# Fitting a minibinder to an archaeal Mrr domain

The target, an archaeal type IV restriction endonuclease Mrr domain-containing protein, poses a chemical problem: how do you cover a patch of greasy side chains bordered by charged ones? The effects described here come from structure prediction, as do the structures, and may not match real binding.

Target: MTRRIKFTDYIRRIAEANPKLAEKLYKVYKEAIDKLSFKALHKLLDLILENVKAFGTWQNAGRARAYLFEEFMVKLLSKHLKGYRILHGERVEIENGYKMEFDIVVKRDSKIIAFIECKVDMDAARLKTSALSLMLAKSAYPSSKTLIVYLNSNVDEKLLNIVGRNVDGIIRLNEKNLKRIEGKILH

Starting binder: DRRRRLKLFKLAIKLYKILFFDFDDDDVEDIAEVFKLVNEVLFNEDVDLDEVAEEFEAIVRKHRRKRRQ

Computed backbone of the complex, before any changes:
């Protein structure tokens, strides 16, 4: 069971006090998720920041943006990786009695194929923490692929190069890079 | 043995967050050293875990000294 909130649950909460905003968010959400529209995804991410009070706090808005991107990634990967299970916020056993949670886990049958960490706005701390968590996943599941996928980044190239040596890929998500992400998962 | 390696990896993550969460991460050599030690703990079967723990503490002390200068 994931502890991640679905974006439609945020919309439902907002609808009680601001039904006009909820309707606007829902229309863009459906376009992003149903059509896998990158333009609609970015528009919705911006709308969340323009309406932080409706989501609660800056932390709540940030979490909503993260979960939305993860939902988009699950839908996108599910479309392109036929025959694979794409799990959101999956808790995975690293050692007997010890579990870690990853944004996205790709499985085929009972075998873990990939661990993917998703960052809307990647910074140095998120990069380093995600990379360390993925190294632990790789040590427990040596055949798995480990990826960091992000939309925006302020991280210096030198740091990216140093950290990138410890994961199978650090890739900016856009229309052009989708085949590259698929290739890293499968190969 | 594996449980000790996992505890050291979790300690490395905690220390890394403390050291770098609130500061500019331009000191790439300290970052490279932490990743090197984590790699040793996770993938080198013959690693001396007491030596790794001492090296983690040394990195923490060195970083805190740099931040104060």
């Amino acid at each position: 069971m994931t502890r991640r909130i679905k974006f439609t649950d945020y919309i439902r909460r907002i609808a009680e006090a601001n039904p006009k905003l909820a309707e606007k968010l829902y229309k863009v959400y459906k376009e992003a998720i149903d059509k896998l529209s990158f333009k609609a995804l970015h528009k919705l991410l911006d709308l969340i920041l323009e309406n932080v009070k409706a989501f609660g706090t800056w932390q709540n808005a940030g979490r909503a943006r993260a979960y939305l991107f993860e939902e988009f990634m699950v839908k996108l990967l599910s479309k392109h990786l036929k025959g694979y299970r794409i799990l959101h916020g999956e808790r995975v056993e690293i050692e007997n009695g010890y579990k870690m949670e990853f944004d996205i886990v790709v499985k085929r049958d009972s075998k873990i194929i990939a661990f993917i960490e998703c960052k809307v706005d990647m910074d140095a701390a998120r990069l380093k923490t995600s990379a360390l968590s993925l190294m632990l996943a790789k040590s427990a599941y040596p055949s798995s692929k480990t990826l960091i996928v992000y939309l925006n980044s302020n991280v210096d190239e030198k740091l990216l190069n140093i950290v990138g040596r410890n994961v199978d890929g650090i890739i900016r998500l856009n229309e052009k890079n989708l085949k590259r992400i698929e290739g890293k998962i499968l190969h | 043995d594996r449980r000790r390696r996992l505890k050291l990896f979790k300690l490395a993550i905690k220390l890394y967050k403390i050291l770098f969460f609130d500061f500019d991460d331009d000191d790439v050599e300290d970052i490279a050293e932490v990743f090197k030690l984590v790699n040793e703990v996770l993938f080198n079967e013959d690693v001396d875990l007491d030596e790794v723990a001492e090296e983690f503490e040394a990195i923490v002390r060195k970083h805190r000294r740099k931040r104060r200068q």

Residues numbered up to 69 belong to the binder, and all higher numbers to the target. The binder presents two helices to a largely helical site, with L132, M135, L136, L159 and I162 flanked by E95, K128 and K158. Each step mutates the working design, the best so far, and is compared with it.

## Step 1: K to F at position 10, D to F at 25, F to Y at 35

K10 touches Y98, D25 meets A124 and salt-bridges K128, and F35 lies among K128, A131, L132, M135, V163 and N166. Is stronger engagement expected?

Prediction: No, about as strong, so the starting design stays. F10 keeps Y98, F25 only grazes K128, and Y35 hydrogen-bonds to the K128 backbone. Gains and losses may cancel.

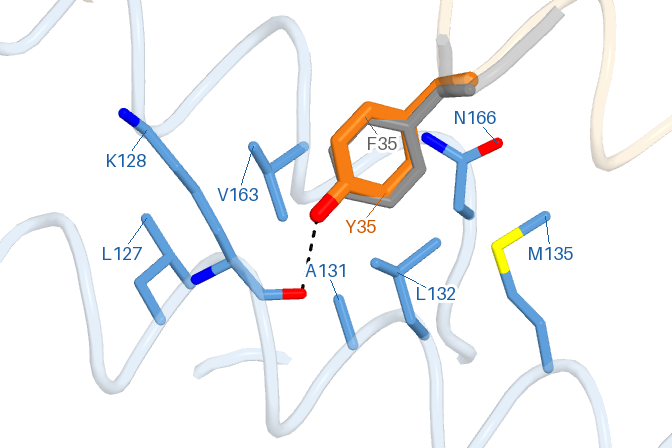
F to Y at position 35 near target K128 and M135, with the old side chain gray, the new orange and target residues blue. Throughout, dashed lines are the polar contacts of just the one model drawn; the text goes by what most predictions agree on, which may be fewer bonds.

## Step 2: F to L at position 20, V to F at 28, V to I at 38

F20 grazes K128, V28 touches I162, and V38 meets L132 and M135. Is affinity likely to rise or fall?

Prediction: Likely to rise, making this the working design. L20 reaches T129, I38 keeps valine's partners, and F28 spans D156, K158, L159 and I162. The ring's wider coverage plausibly helps, though three mutations share the result.

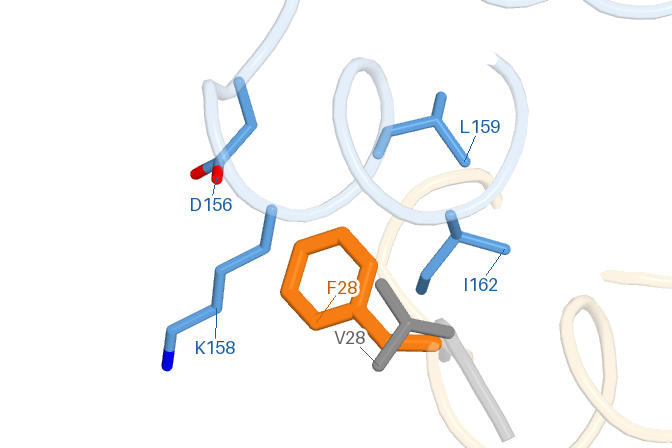
V to F at position 28 beside D156, K158, L159 and I162.

## Step 3: D to V at position 25, I to R at 31, N to D at 39

D25 pairs with K128, I31 rests against L159, and N39 hydrogen-bonds to N166. Does the model see a stronger or weaker candidate?

Prediction: Much weaker, with no reliable placement. Step 1 tolerates losing the salt bridge, so new charges beside nonpolar surface are likelier culprits.

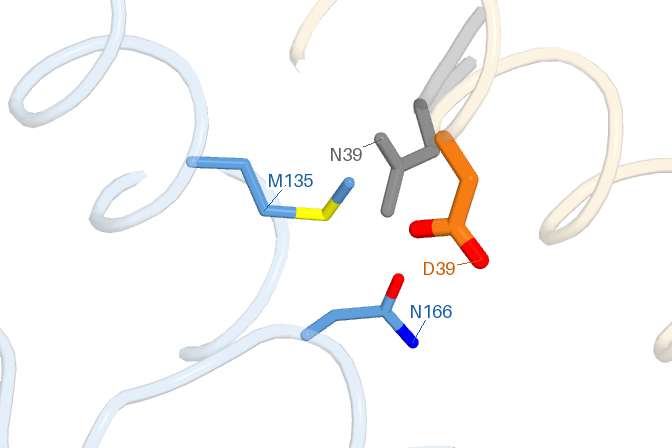
N to D at position 39, overlaid on the earlier pose near M135 and N166.

## Step 4: Y to L at position 16, F to H at 23, L to T at 42

Y16 contacts T129 and L132, F23 brushes K128, and L42 nestles against M135, L136 and S139. Keep or toss, on predicted binding?

Prediction: Toss; binding worsens sharply and the pose is uncertain. Small, polar threonine may cover leucine's site poorly.

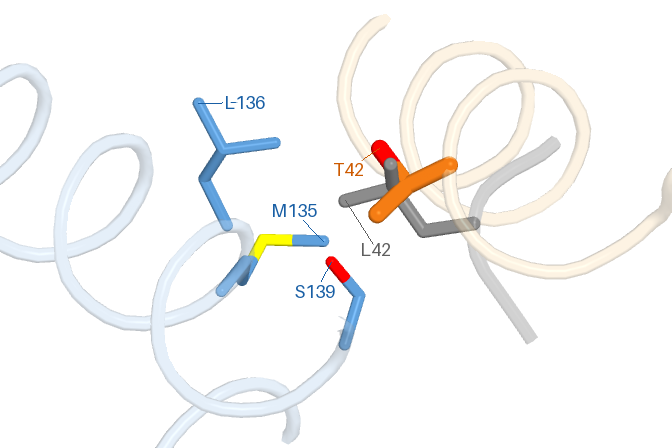
L to T at position 42 beside M135, L136 and S139.

## Step 5: F to Y at position 28, L to N at 42

F28 covers L159, I162 and their neighbors, while L42 covers M135 and L136. How does modelled binding stack up?

Prediction: Far behind, without a trustworthy pose. Both mutations add polar groups, which may be costly to bury here.

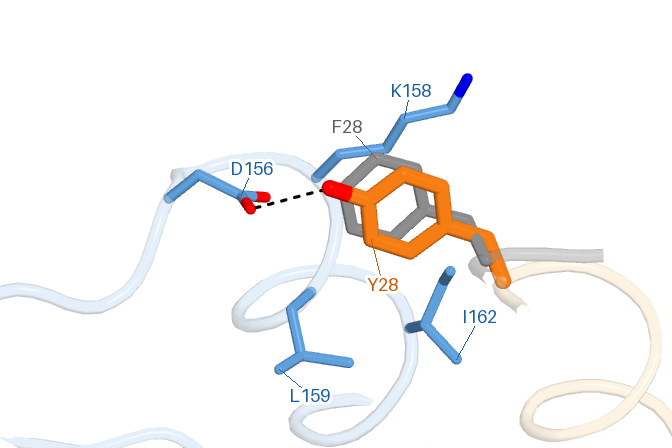
F to Y at position 28 beside D156, K158, L159 and I162.

## Step 6: I to R at position 13, D to R at 25, L to F at 42

I13 skims Y98 and L136, D25 pairs with K128, and L42 meets M135, L136 and S139. Does predicted affinity drop?

Prediction: Yes, steeply, and no convincing complex forms. R25 could repel K128, and F42 could be too bulky.

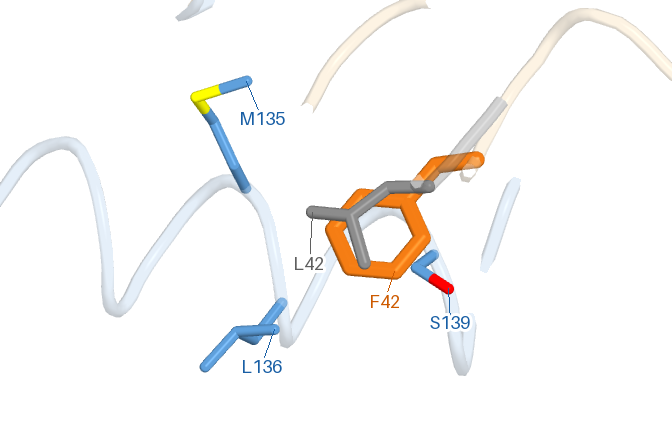
L to F at position 42 beside M135, L136 and S139.

## Step 7: L to E at position 19, F to T at 35, L to F at 42

L19 touches K128 and makes a backbone hydrogen bond with it; F35 and L42 share M135. Is tighter engagement expected?

Prediction: No, far looser, with no dependable pose. Removing the ring at 35 probably sacrifices broad packing, though the other mutations may contribute.

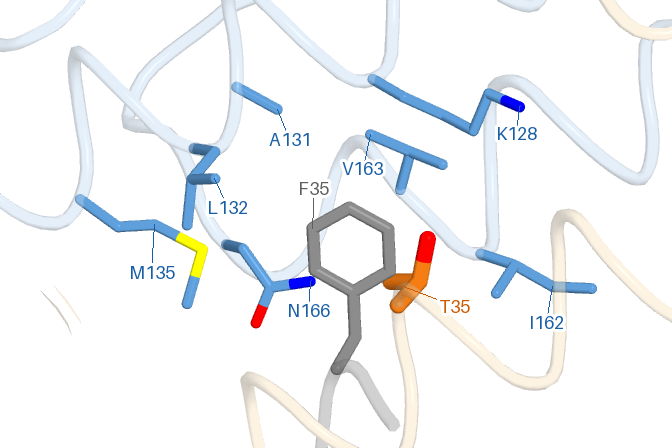
F to T at position 35 among A131, M135, V163 and N166.

## Step 8: F to M at position 9, F to H at 35

F9 lies against E95, Y98 and L136; F35 reaches from K128 to N166. Is affinity likely to be gained or lost?

Prediction: Likely lost, by a wide margin, and the placement is doubtful. Histidine may be too small and polar where phenylalanine and tyrosine fit; methionine also removes a flat packing surface.

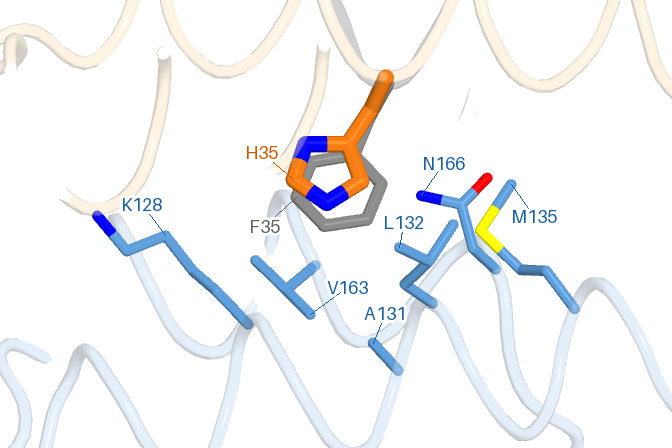
F to H at position 35 among A131, M135, V163 and N166.

## Step 9: L to K at position 19, L to V at 42

L19 leans on K128, and L42 on M135, L136 and S139. Is this a stronger or weaker modelled candidate?

Prediction: Much weaker. K19 makes no lasting contact, V42 retains only S139, and F43 loses M135. Valine seems too short, and lysine may be repelled by K128.

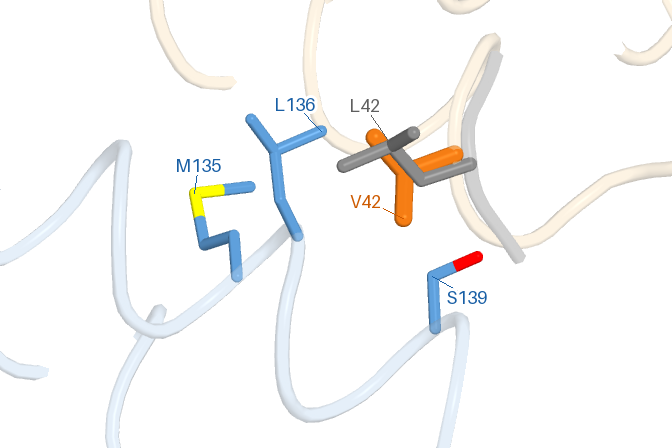
L to V at position 42 beside M135, L136 and S139.

## Step 10: Y to A at position 16, F to L at 23

Y16 sits against T129 and L132, while loop residue F23 grazes K128. Keep or toss, on expected binding?

Prediction: Keep; binding improves greatly, giving a new working design. A16 retains L132, L20 now reaches it too, and L23 still grazes K128. Less bulk may let the first helix seat better, although neither mutation is tested alone.

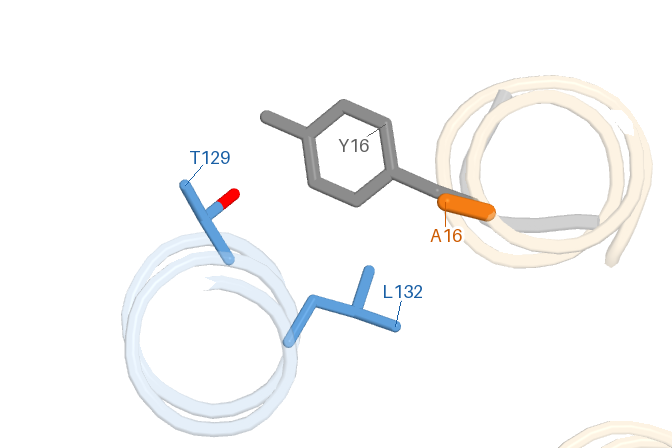
Y to A at position 16 beside T129 and L132.

## Step 11: L to Y at position 19, I to V at 31

L19 contacts K128 and L132, with a backbone hydrogen bond to the former; I31 touches L159. Where does predicted binding stand?

Prediction: Far behind. V31 keeps L159, but Y19 merely brushes K128. Despite new contacts elsewhere, L20 loses L132, A32 loses I162 and N39 loses its hydrogen bond, suggesting a shifted fit.

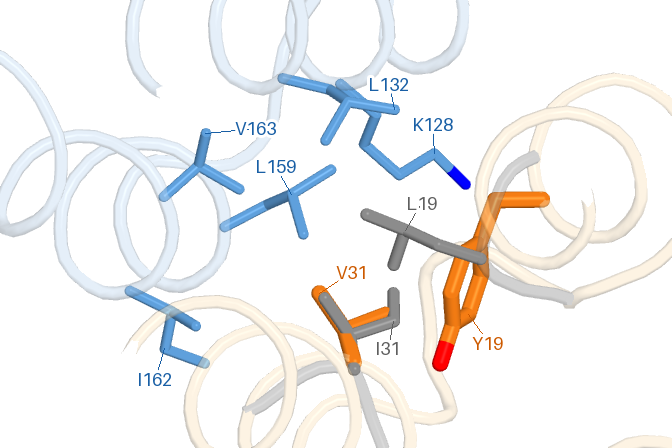
L to Y at position 19 and I to V at 31, with K128, L132 and L159.

## Step 12: I to F at position 18, F to N at 21

Neither first-helix residue consistently touches the target. Is affinity expected to fall?

Prediction: No, it seems to increase, and this becomes the working design. F18 and N21 also lack steady contacts, and L19 loses its backbone hydrogen bond. The contacts do not explain the gain.

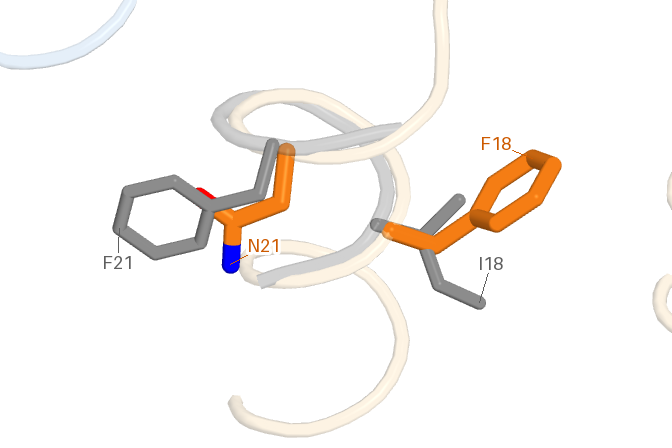
I to F at position 18 and F to N at 21, with no target residue nearby.

## Step 13: L to K at position 8, D to V at 27

Helical L8 and loop residue D27 have no regular target partners. Does the model expect stronger engagement?

Prediction: No, about the same, so the working design stands. L19 and L23 gain backbone hydrogen bonds to K128, but the mutated residues stay off the interface, perhaps explaining the tolerance.

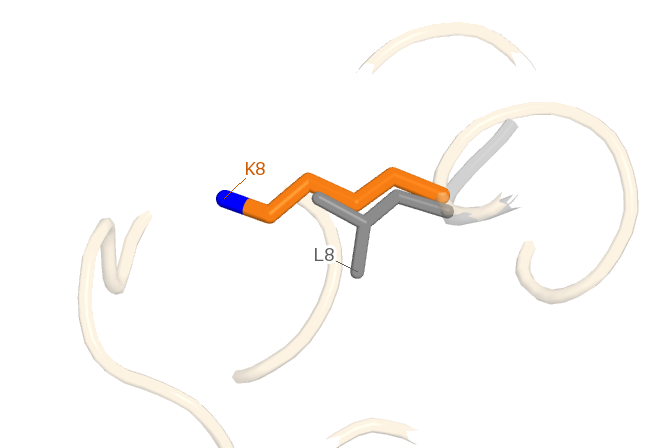
L to K at position 8, with no target residue nearby.

## Step 14: R to K at position 5, I to K at 38, L to A at 42

R5 salt-bridges E95, while I38 and L42 both cover M135. Is a gain or loss of affinity likely?

Prediction: A heavy loss, with no credible pose. K5 preserves the charge, so stripping nonpolar cover from M135 is the likelier cause.

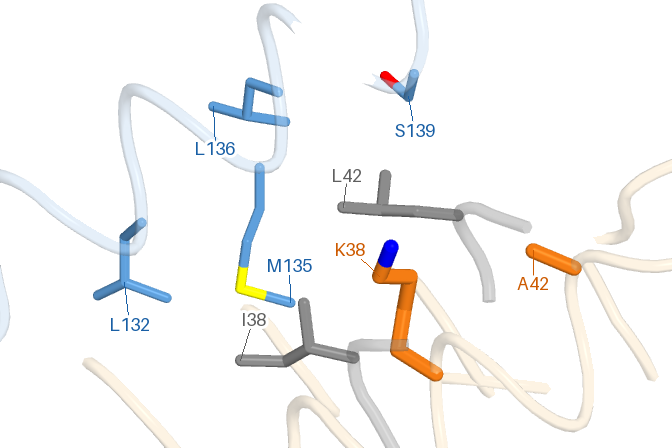
I to K at position 38 and L to A at 42, overlaid on the earlier pose near L132, M135 and L136.

## Step 15: R to A at position 3, L to R at 6

Neither R3 nor L6 holds a steady target contact. Should this be a stronger or weaker candidate?

Prediction: Weaker, it seems. A3 stays clear, while R6 takes over the E95 salt bridge from R5, and F9 loses E95 and Y98. The exchange apparently costs more than new contacts at K128 and L132 repay.

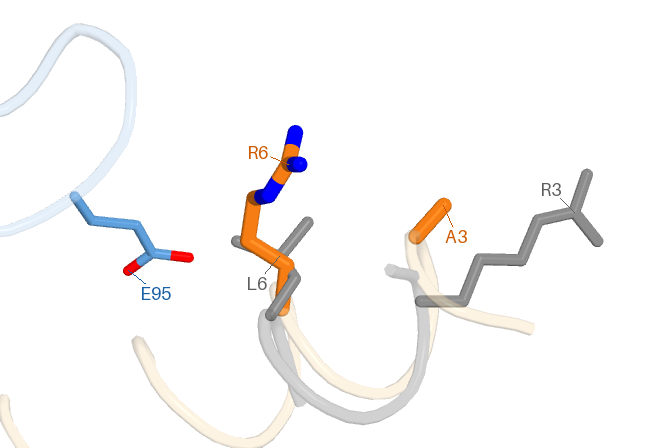
R to A at position 3 and L to R at 6, with E95.

## Step 16: I to L at position 31, F to Y at 43

I31 touches L159; F43 rests on M135, K138 and S139. Keep or toss, on computed binding?

Prediction: Toss; binding worsens greatly and the pose is unreliable. Altered branching or the added hydroxyl may disturb a close fit, but the cause is unresolved.

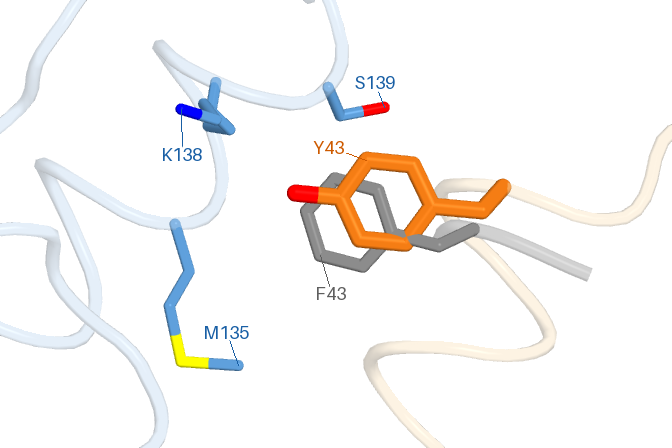
F to Y at position 43 beside M135, K138 and S139.

## Step 17: D to S at position 1, R to A at 3

Both N-terminal residues lack stable target contacts. How does expected binding compare?

Prediction: Roughly level, leaving the working design unchanged. S1 and A3 also stay clear, which suggests that R6 causes the decline in step 15.

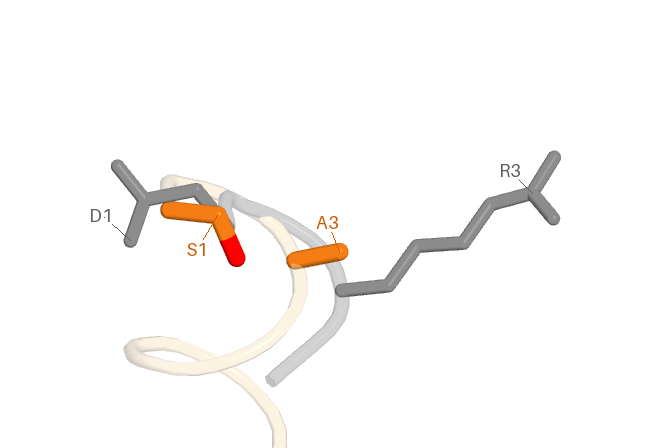
D to S at position 1 and R to A at 3, with no target residue nearby.

## What this target wants

The best design carries the mutations from steps 2, 10 and 12. It has a confidently modelled interface and is predicted to bind far better than the start.

Final binder: DRRRRLKLFKLAIKLAKFLLNDLDDDDFEDIAEVFKLINEVLFNEDVDLDEVAEEFEAIVRKHRRKRRQ

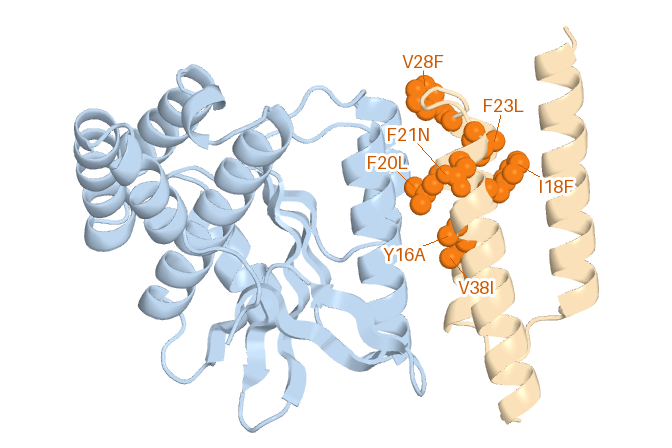
The final complex, with the target pale blue, the binder pale orange and mutated side chains as orange spheres.

The predictions favor a largely nonpolar second helix: F28, I31 and A32 over L159 and I162, an aromatic F35 (or perhaps tyrosine) between the target's helices, and I38, L42 and F43 around M135. On the first helix, they favor small A16 with L19 and L20 around L132, and F9 against Y98. Polar pairs complete the interface: R5 with E95, N39 with N166, and the apparently replaceable D25 with K128.

They disfavor new charges on the nonpolar face, small or polar replacements at 35, and arginine at 6. Every variant replacing L19, I31 or L42 fares much worse, though always with accompanying mutations, so these residues are safest kept.